# Swaps in a minibinder against a bacterial pyridoxamine 5'-phosphate oxidase N-terminal domain-containing protein

Target sequence: MANKESLLAYLKSQNLMSLATYGEAPANCAVYFAVDGDFSFYFISEPDSEHCTNIAKNPRVACVIADSHQVVSTKKIGAQIKGTVEDVTMLEQFDAIINLWNSTNPGMEAIISINNFRNKILKSRAYKIRPTTIKFFNEELYGEEGFELFPFEQPK

Starting binder, 93 residues: SLTPEEKAERQAELEEEKAELEKQRAKKQAEKAEKIKQIQEAMKRLQADDGSDREAIKREIERLVRQAMIIFMLIHNIGNNIARVEELMAENQ

The two are predicted to dock like this:
């Protein structure tokens, strides 16, 4: 439980992930995200993008969170996530999701706003990644090359 | 194991690096503000459009938003580097 709190603290310190998707072909992109206390990840993307088109065909995804400029000799920290994605734009919690995303990713509030989504000024939609596993690499906690694998409850 | 003179020299180097990073961040903040202004102007044009240019204006907004997100990421990375330099400055006590 204490290490799960360390994982959440790390994830909340980050706002950019590499997202791998597979529909007819694999694709990889970067998305800005926000994570909640239940380890759900939220991102905003255009539904006709390659990754969202892939997600519509196959909701299973893999993600990497790590600083791309890490010095090889420093103690590593990062996360590898497997999960599934759903479009949550029409859900009751949408307002809370946009507020969370903006609080994690400040500076875009004039553009990424509930009104702009509702008035269809933005084509983008909100997506939720529900993790099935998170592999947390943290050499400070686990030693050299060390990690812990956190399983998550899958939707049925 | 650093002498007082070596610590003072290292501190000055770290302060100079931090100042340069802060200058870079300010420049990127200004670039982001200009991009947001461009997006808001495009949104006004979309509101005023009678439908003839709607899809073209929406594509312009989408492109500008993607560009703003890149700048947003660069600002985040600079902030991380500033925090690292501040950590090194504290350790050089």
């Amino acid at each position: 439980m204490a290490n799960k709190e360390s994982l959440l603290a790390y994830l909340k310190s980050q706002n950019l992930m590499s997202l791998a998707t597979y529909g007819e072909a694999p694709a990889n992109c970067a998305v800005y995200f926000a994570v909640d206390g239940d380890f759900s990840f939220y991102f905003i993307s255009e539904p006709d993008s390659e990754h969202c088109t892939n997600i519509a065909k196959n909701p299973r995804v893999a993600c990497v969170i790590a600083d791309s400029h890490q010095v090889v000799s420093t103690k590593k920290i990062g996360a590898q996530i497997k999960g599934t994605v759903e479009d949550v734009t029409m859900l009751e919690q949408f307002d809370a999701i946009i507020n969370l995303w903006n609080s994690t990713n400040p500076g875009m509030e004039a553009i990424i706003s509930i009104n702009n989504f509702r008035n269809k000024i933005l084509k983008s939609r909100a997506y939720k990644i529900r993790p099935t596993t998170i592999k947390f690499f943290n050499e400070e906690l686990y030693g050299e090359e060390g990690f812990e694998l956190f399983p998550f409850e899958q939707p049925k | 194991s650093l002498t007082p003179e070596e610590k003072a020299e290292r501190q000055a180097e770290l302060e100079e690096e931090k100042a340069e990073l802060e200058k870079q961040r300010a420049k990127k903040q200004a670039e982001k503000a200009e991009k947001i202004k461009q997006i808001q102007e495009a949104m006004k044009r979309l509101q005023a459009d009678d439908g003839s240019d709607r899809e073209a204006i929406k594509r312009e907004i989408e492109r500008l938003v993607r560009q703003a997100m890149i700048i947003f990421m660069l600002i985040h990375n600079i902030g991380n580097n500033i925090a690292r330099v501040e950590e090194l400055m504290a350790e050089n006590q």

The site on the target was built mostly from loops, which supplied Asn15, Glu46, Val71, Asn105 to Met108, Ala110, Ile111 and Lys120 to Lys123. Strands contributed Leu16 and Tyr32, and helices contributed Trp101 and Asn116. All structures and binding outcomes described here were computed, not measured.

Each variant was made from the best design up to that point, called the baseline. The first baseline was the starting binder, which could not be placed reliably on the target.

## 1. M43S

Predicted binding affinity following M43S turned out lower. The swap replaced a long, nonpolar methionine in helix 1 of the binder with a small, polar serine. Neither design had a dependable pose, so contacts could not explain the loss. Met43 stayed.

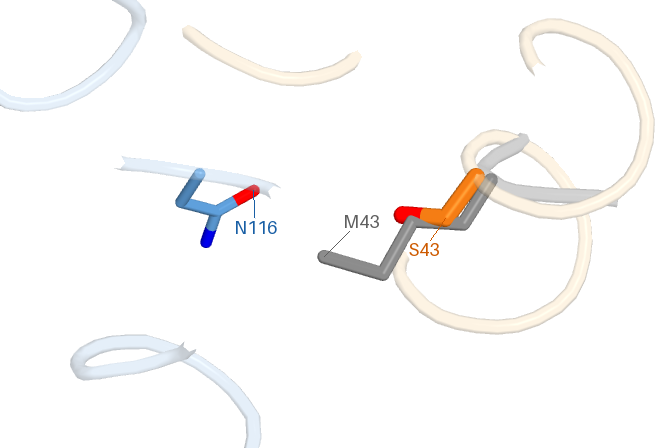
M43S with the old binder laid onto the new pose, showing the old side chain in gray, the new one in orange and target Asn116 in blue. These views use one predicted model apiece and draw its polar contacts as dashes; the description keeps to bonds found in a majority of the models.

## 2. R59K

In the R59K variant, predicted recognition of the target was improved over the baseline. The binder now took up a defined pose, although Lys59, in its helix 2, made no lasting contact with the target. Both side chains are positively charged, and the contacts left the gain unexplained. R59K was carried forward.

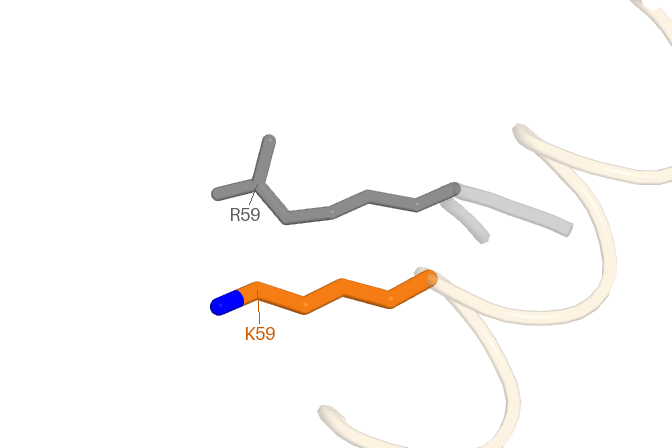
R59K, with no target residue near enough to be drawn.

## 3. H76F

With H76F in place, the binder was predicted to underperform the baseline. His76 in helix 2 had rested against target Tyr32, whereas the variant had no reliable placement. Phenylalanine keeps an aromatic ring but lacks histidine's nitrogens, which suggested that a ring alone was not enough here. His76 was retained.

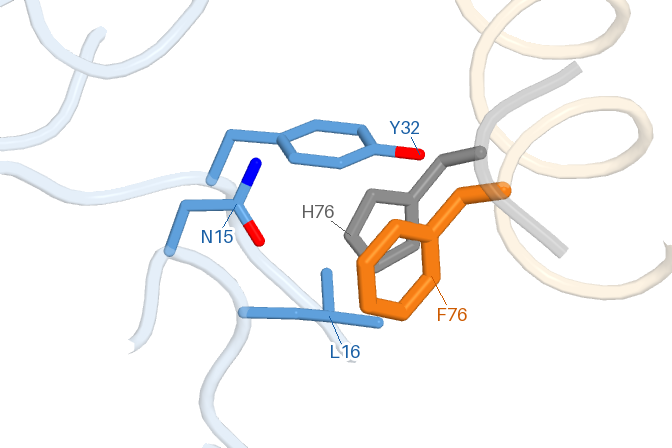
H76F beside target Asn15, Leu16 and Tyr32.

## 4. E62K

Computed affinity following E62K was far lower. Glu62 in helix 2 had lain against target Lys123, and after the swap the binder lost its defined pose. Reversing the charge probably turned an attraction into repulsion between two lysines. The swap was dropped.

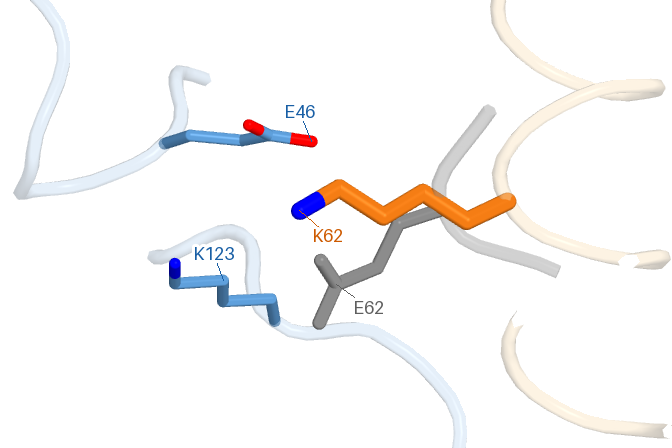
E62K with target Glu46 and Lys123.

## 5. M73V

In the M73V variant, modelled recognition was much poorer than in the baseline. Met73 in helix 2 had packed against target Tyr32; with valine, the binder's position became uncertain. The shorter, beta-branched valine may have failed to reach the tyrosine ring, and it is also less favorable in a helix. Met73 stayed.

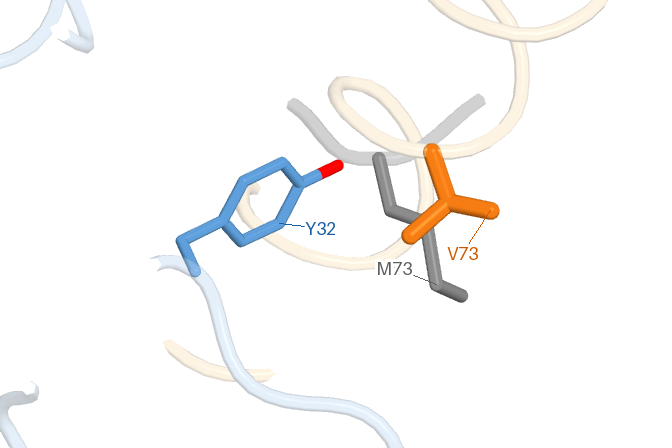
M73V next to target Tyr32.

## 6. M43L

With M43L in place, the binder was predicted to fall far short of the baseline. Met43 in helix 1 had contacted target Ile121, but the variant found no dependable pose. Leucine is also hydrophobic and of similar size, so the likelier problem was the shape of its forked end. The baseline was unchanged.

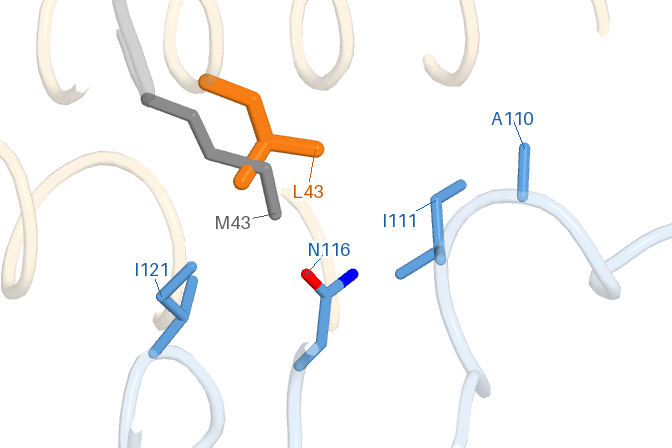
M43L among target Ala110, Ile111, Asn116 and Ile121.

## 7. K32L

Predicted affinity following K32L turned out higher. Binder Lys32, in helix 1, had donated a hydrogen bond to the backbone of target Gly107. Leu32 gave that up and packed against target Met108.

Elsewhere, binder Ile61 met target Ile121, binder Ala68 met target Met108, and binder His76 formed a hydrogen bond to the backbone of target Pro106. Binder Arg84 lost touch with target Val71. A nonpolar side chain may have let the binder settle more closely onto the hydrophobic loop residues. K32L was carried forward.

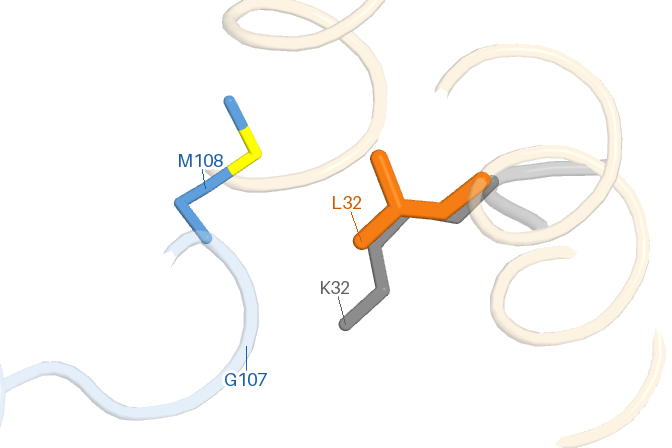
K32L with target Gly107 and Met108.

## 8. A68L

In the A68L variant, computed recognition was better than in the baseline. Ala68 in helix 2 had reached only target Met108, while Leu68 touched Ile111 as well, probably filling hydrophobic space that alanine had left empty. Binder His76 also switched its hydrogen bond from the backbone of target Pro106 to target Tyr32. A68L joined the baseline.

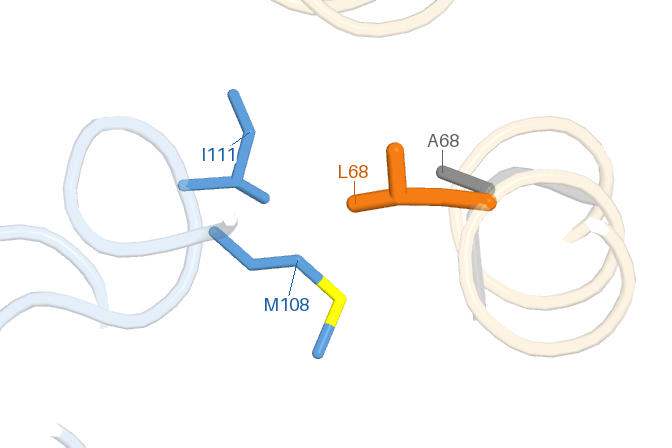
A68L beside target Met108 and Ile111.

## 9. I61W

With I61W in place, the binder was predicted to underperform the baseline by a wide margin. Ile61 in helix 2 had sat against target Ile121, and the variant could not be placed with confidence. The bulky indole may not have fitted where two compact aliphatic side chains had met. Ile61 was kept.

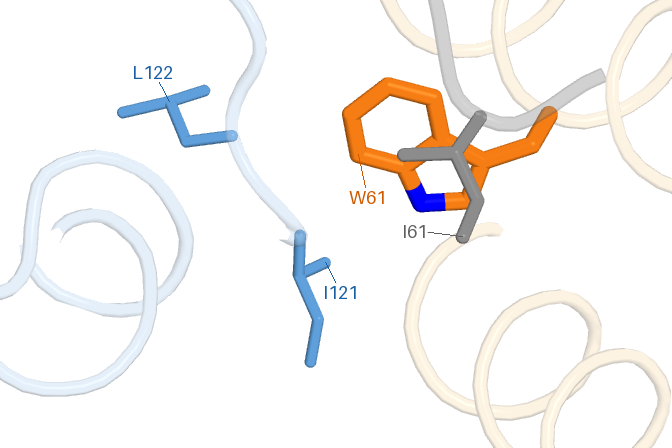
I61W with target Ile121 and Leu122.

## 10. L68R

Modelled affinity following L68R dropped sharply. Leu68 in helix 2 had packed against target Met108 and Ile111, whereas arginine left the binder without a settled pose. Burying a charge among nonpolar side chains is costly, and the results for alanine, leucine and arginine together pointed to a need for hydrophobic bulk. Leu68 stayed.

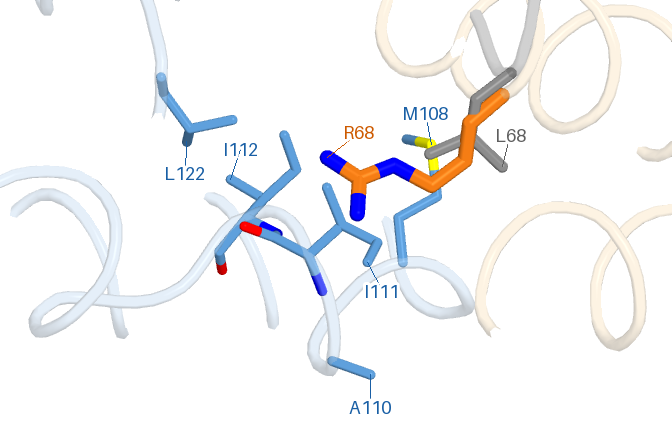
The L68R variant laid onto the earlier design's pose, with target Met108, Ala110, Ile111, Ile112 and Leu122.

## 11. H76I

In the H76I variant, predicted recognition was far poorer than in the baseline. By now His76 in helix 2 touched target Leu16 and Tyr32 and formed a hydrogen bond to the tyrosine. Ile76 kept only the packing against Tyr32. Its side chain cannot form hydrogen bonds, and losing that bond along with the Leu16 contact probably accounted for the drop. The swap was discarded.

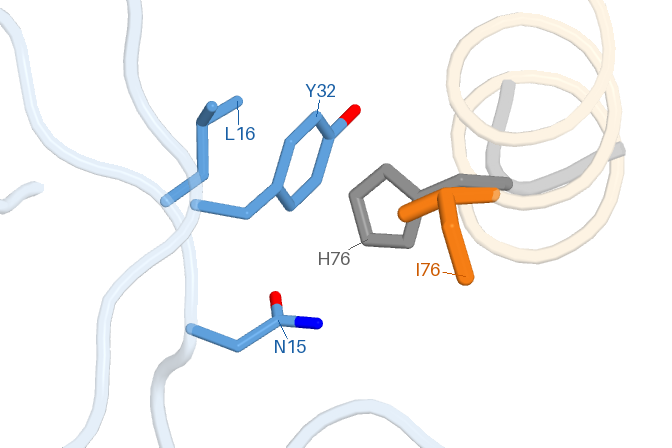
H76I near target Asn15, Leu16 and Tyr32.

## 12. I39R

With I39R in place, the binder was expected to perform far below the baseline. Ile39 in helix 1 had leaned on target Ile111, and the variant had no trustworthy pose. As at binder position 68, a long, charged side chain seemed a poor partner for this hydrophobic stretch of loop. Ile39 was retained.

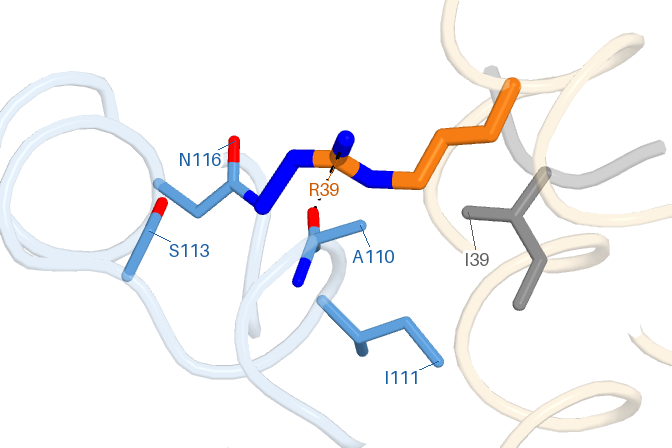
I39R with target Ala110, Ile111, Ser113 and Asn116.

## 13. R66G

Computed affinity following R66G turned out much lower. Arg66 in helix 2 had packed against target Glu46 and formed a salt bridge with it, despite lying near the like charge of target Lys123. Gly66 had no consistent contact. Binder Met43 gained contacts with target Ile111 and Asn116, but binder His76 lost its hydrogen bond to target Tyr32.

The salt bridge was probably worth more than any relief from repulsion, and glycine may also have loosened the helix. Arg66 stayed.

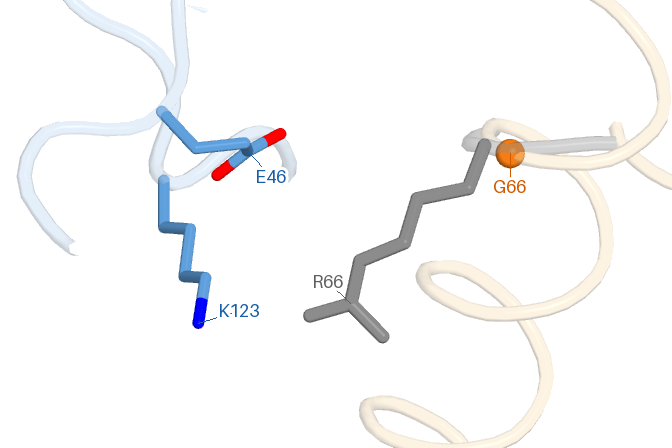
R66G beside target Glu46 and Lys123.

## 14. H76A

In the H76A variant, modelled recognition was much weaker than in the baseline. Ala76 in helix 2 still touched target Tyr32, but lacked histidine's hydrogen bond to it and no longer reached target Leu16. Large, medium and small nonpolar replacements had now all fared worse, suggesting that histidine's polarity mattered alongside its shape. His76 was kept.

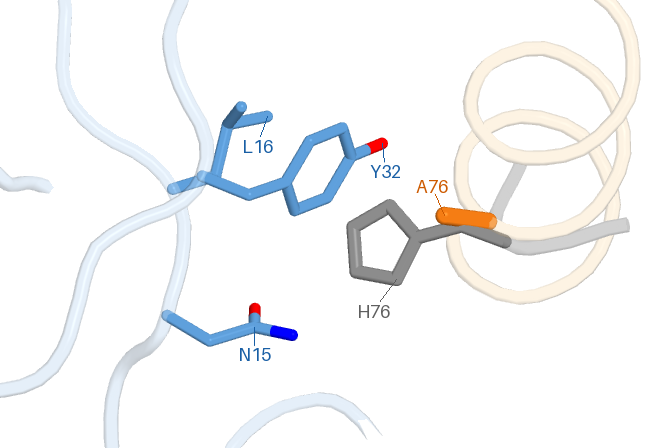
H76A with target Asn15, Leu16 and Tyr32.

## 15. N77F

With N77F in place, the binder was predicted to underperform the baseline. Asn77 in helix 2 had made no persistent contact, while Phe77 reached target Leu16. That added contact did not explain the decline, though a large nonpolar ring left partly exposed could have carried a cost. The swap was not adopted.

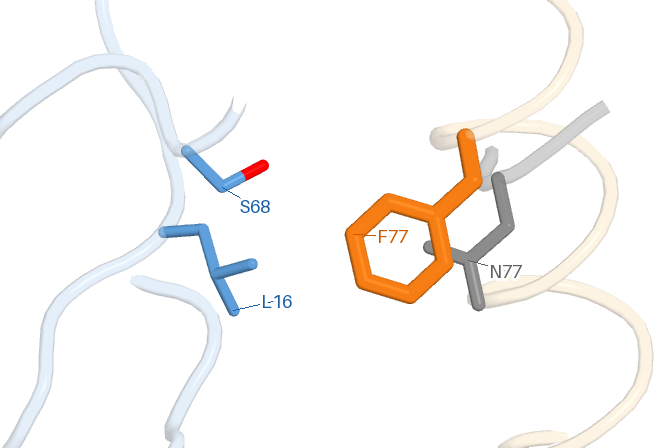
N77F near target Leu16 and Ser68.

## 16. M43I

Predicted affinity following M43I was higher. Ile43 in helix 1 packed against target Ile121 just as methionine had, so no new partner accounted for the gain. The stiffer, beta-branched isoleucine may have fitted that surface more snugly. Serine and leucine had both lost ground here, although on earlier baselines, which was consistent with a need for a particular hydrophobic shape. M43I was carried forward.

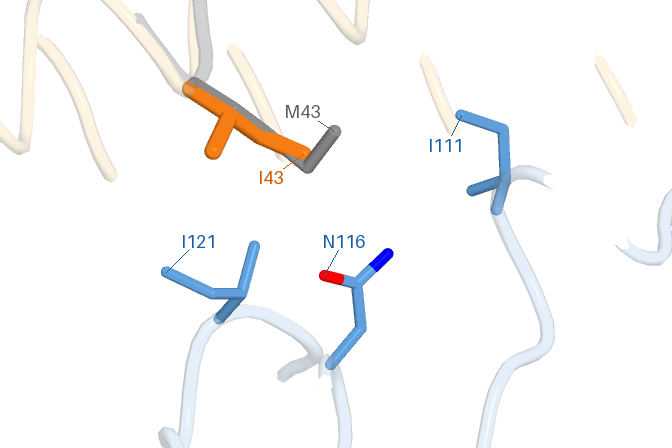
M43I among target Ile111, Asn116 and Ile121.

## 17. F72A

In the F72A variant, computed recognition was far poorer than in the baseline. Phe72 in helix 2 had spanned target Tyr32, Asn105 and Met108. Ala72 packed only against Met108, while its backbone formed a hydrogen bond to Tyr32.

The rest of the interface shifted too. Binder Met69 and Met73 picked up target Ile112 and Leu16, respectively, but binder Ile61 parted from target Ile121. Binder Arg66 stopped packing against target Glu46 and moved away from target Lys123, while binder Glu62 approached the like charge of Glu46. The ring appeared to anchor the binder's position across the site. Phe72 stayed.

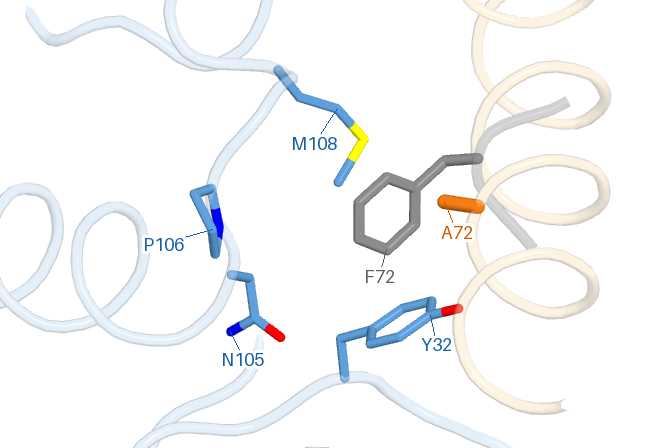
F72A with target Tyr32, Asn105, Pro106 and Met108.

## 18. I61M

With I61M in place, the binder was predicted to trail far behind the baseline. Met61 in helix 2 touched target Ile121 as isoleucine had, so the contacts gave no clear reason. Taken with the tryptophan result, this suggested that the position suited a compact, branched side chain better than a longer or bulkier one. Ile61 was retained.

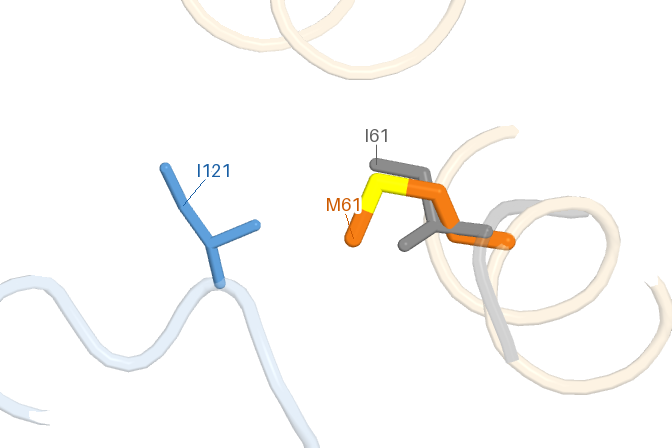
I61M next to target Ile121.

## The final design

Best sequence overall: SLTPEEKAERQAELEEEKAELEKQRAKKQAELAEKIKQIQEAIKRLQADDGSDREAIKKEIERLVRQLMIIFMLIHNIGNNIARVEELMAENQ

This was the design from variant 16, carrying K32L, M43I, R59K and A68L. It was predicted to bind far better than the starting binder, and its interface was modelled with confidence.

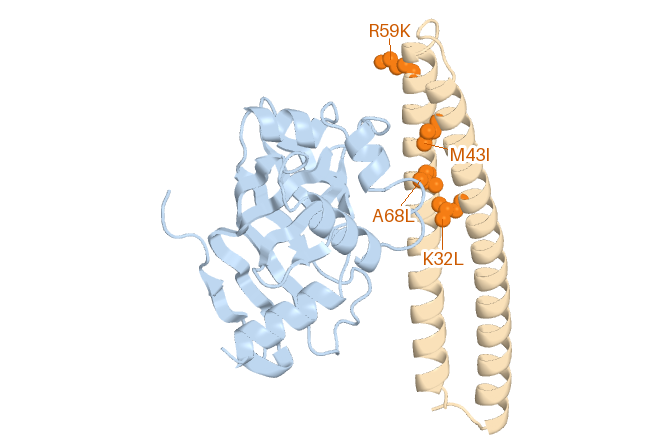
The whole final complex, with the target in pale blue, the binder in pale orange and the side chains that differ from the start as orange spheres.

## What this target wants from a binder

The predictions favored closely fitted aliphatic side chains over target Met108, Ile111 and Ile121. In the final model, binder Ile36, Ile39 and Leu68 covered Ile111, binder Leu68 and Met69 met Met108, and binder Ile43 and Ile61 met Ile121. Ile36 and Met69 were never swapped, so their importance remained untested. Leucine was preferred to lysine at binder position 32, although its Met108 contact was not among those of the final model. Lysine was preferred to arginine at 59, without an evident reason.

Around target Tyr32, the predictions favored a large aromatic ring at binder position 72, a long methionine at 73 and histidine at 76. That histidine combined packing against target Leu16 and Tyr32 with hydrogen bonds to target Asn15 and Tyr32. Complementary charges completed the interface, with salt bridges from binder Glu62 to target Lys123 and from binder Arg66 to target Glu46.

On the binder, the predictions argued against arginine at 39 or 68, a reversed charge at 62, glycine at 66, smaller side chains at 72 or 73, nonpolar replacements at 76 and phenylalanine at 77. Hydrophobic residues were not interchangeable, either. Isoleucine did best among the residues tried at both positions facing target Ile121, while leucine at 43 and methionine or tryptophan at 61 were predicted to weaken binding greatly.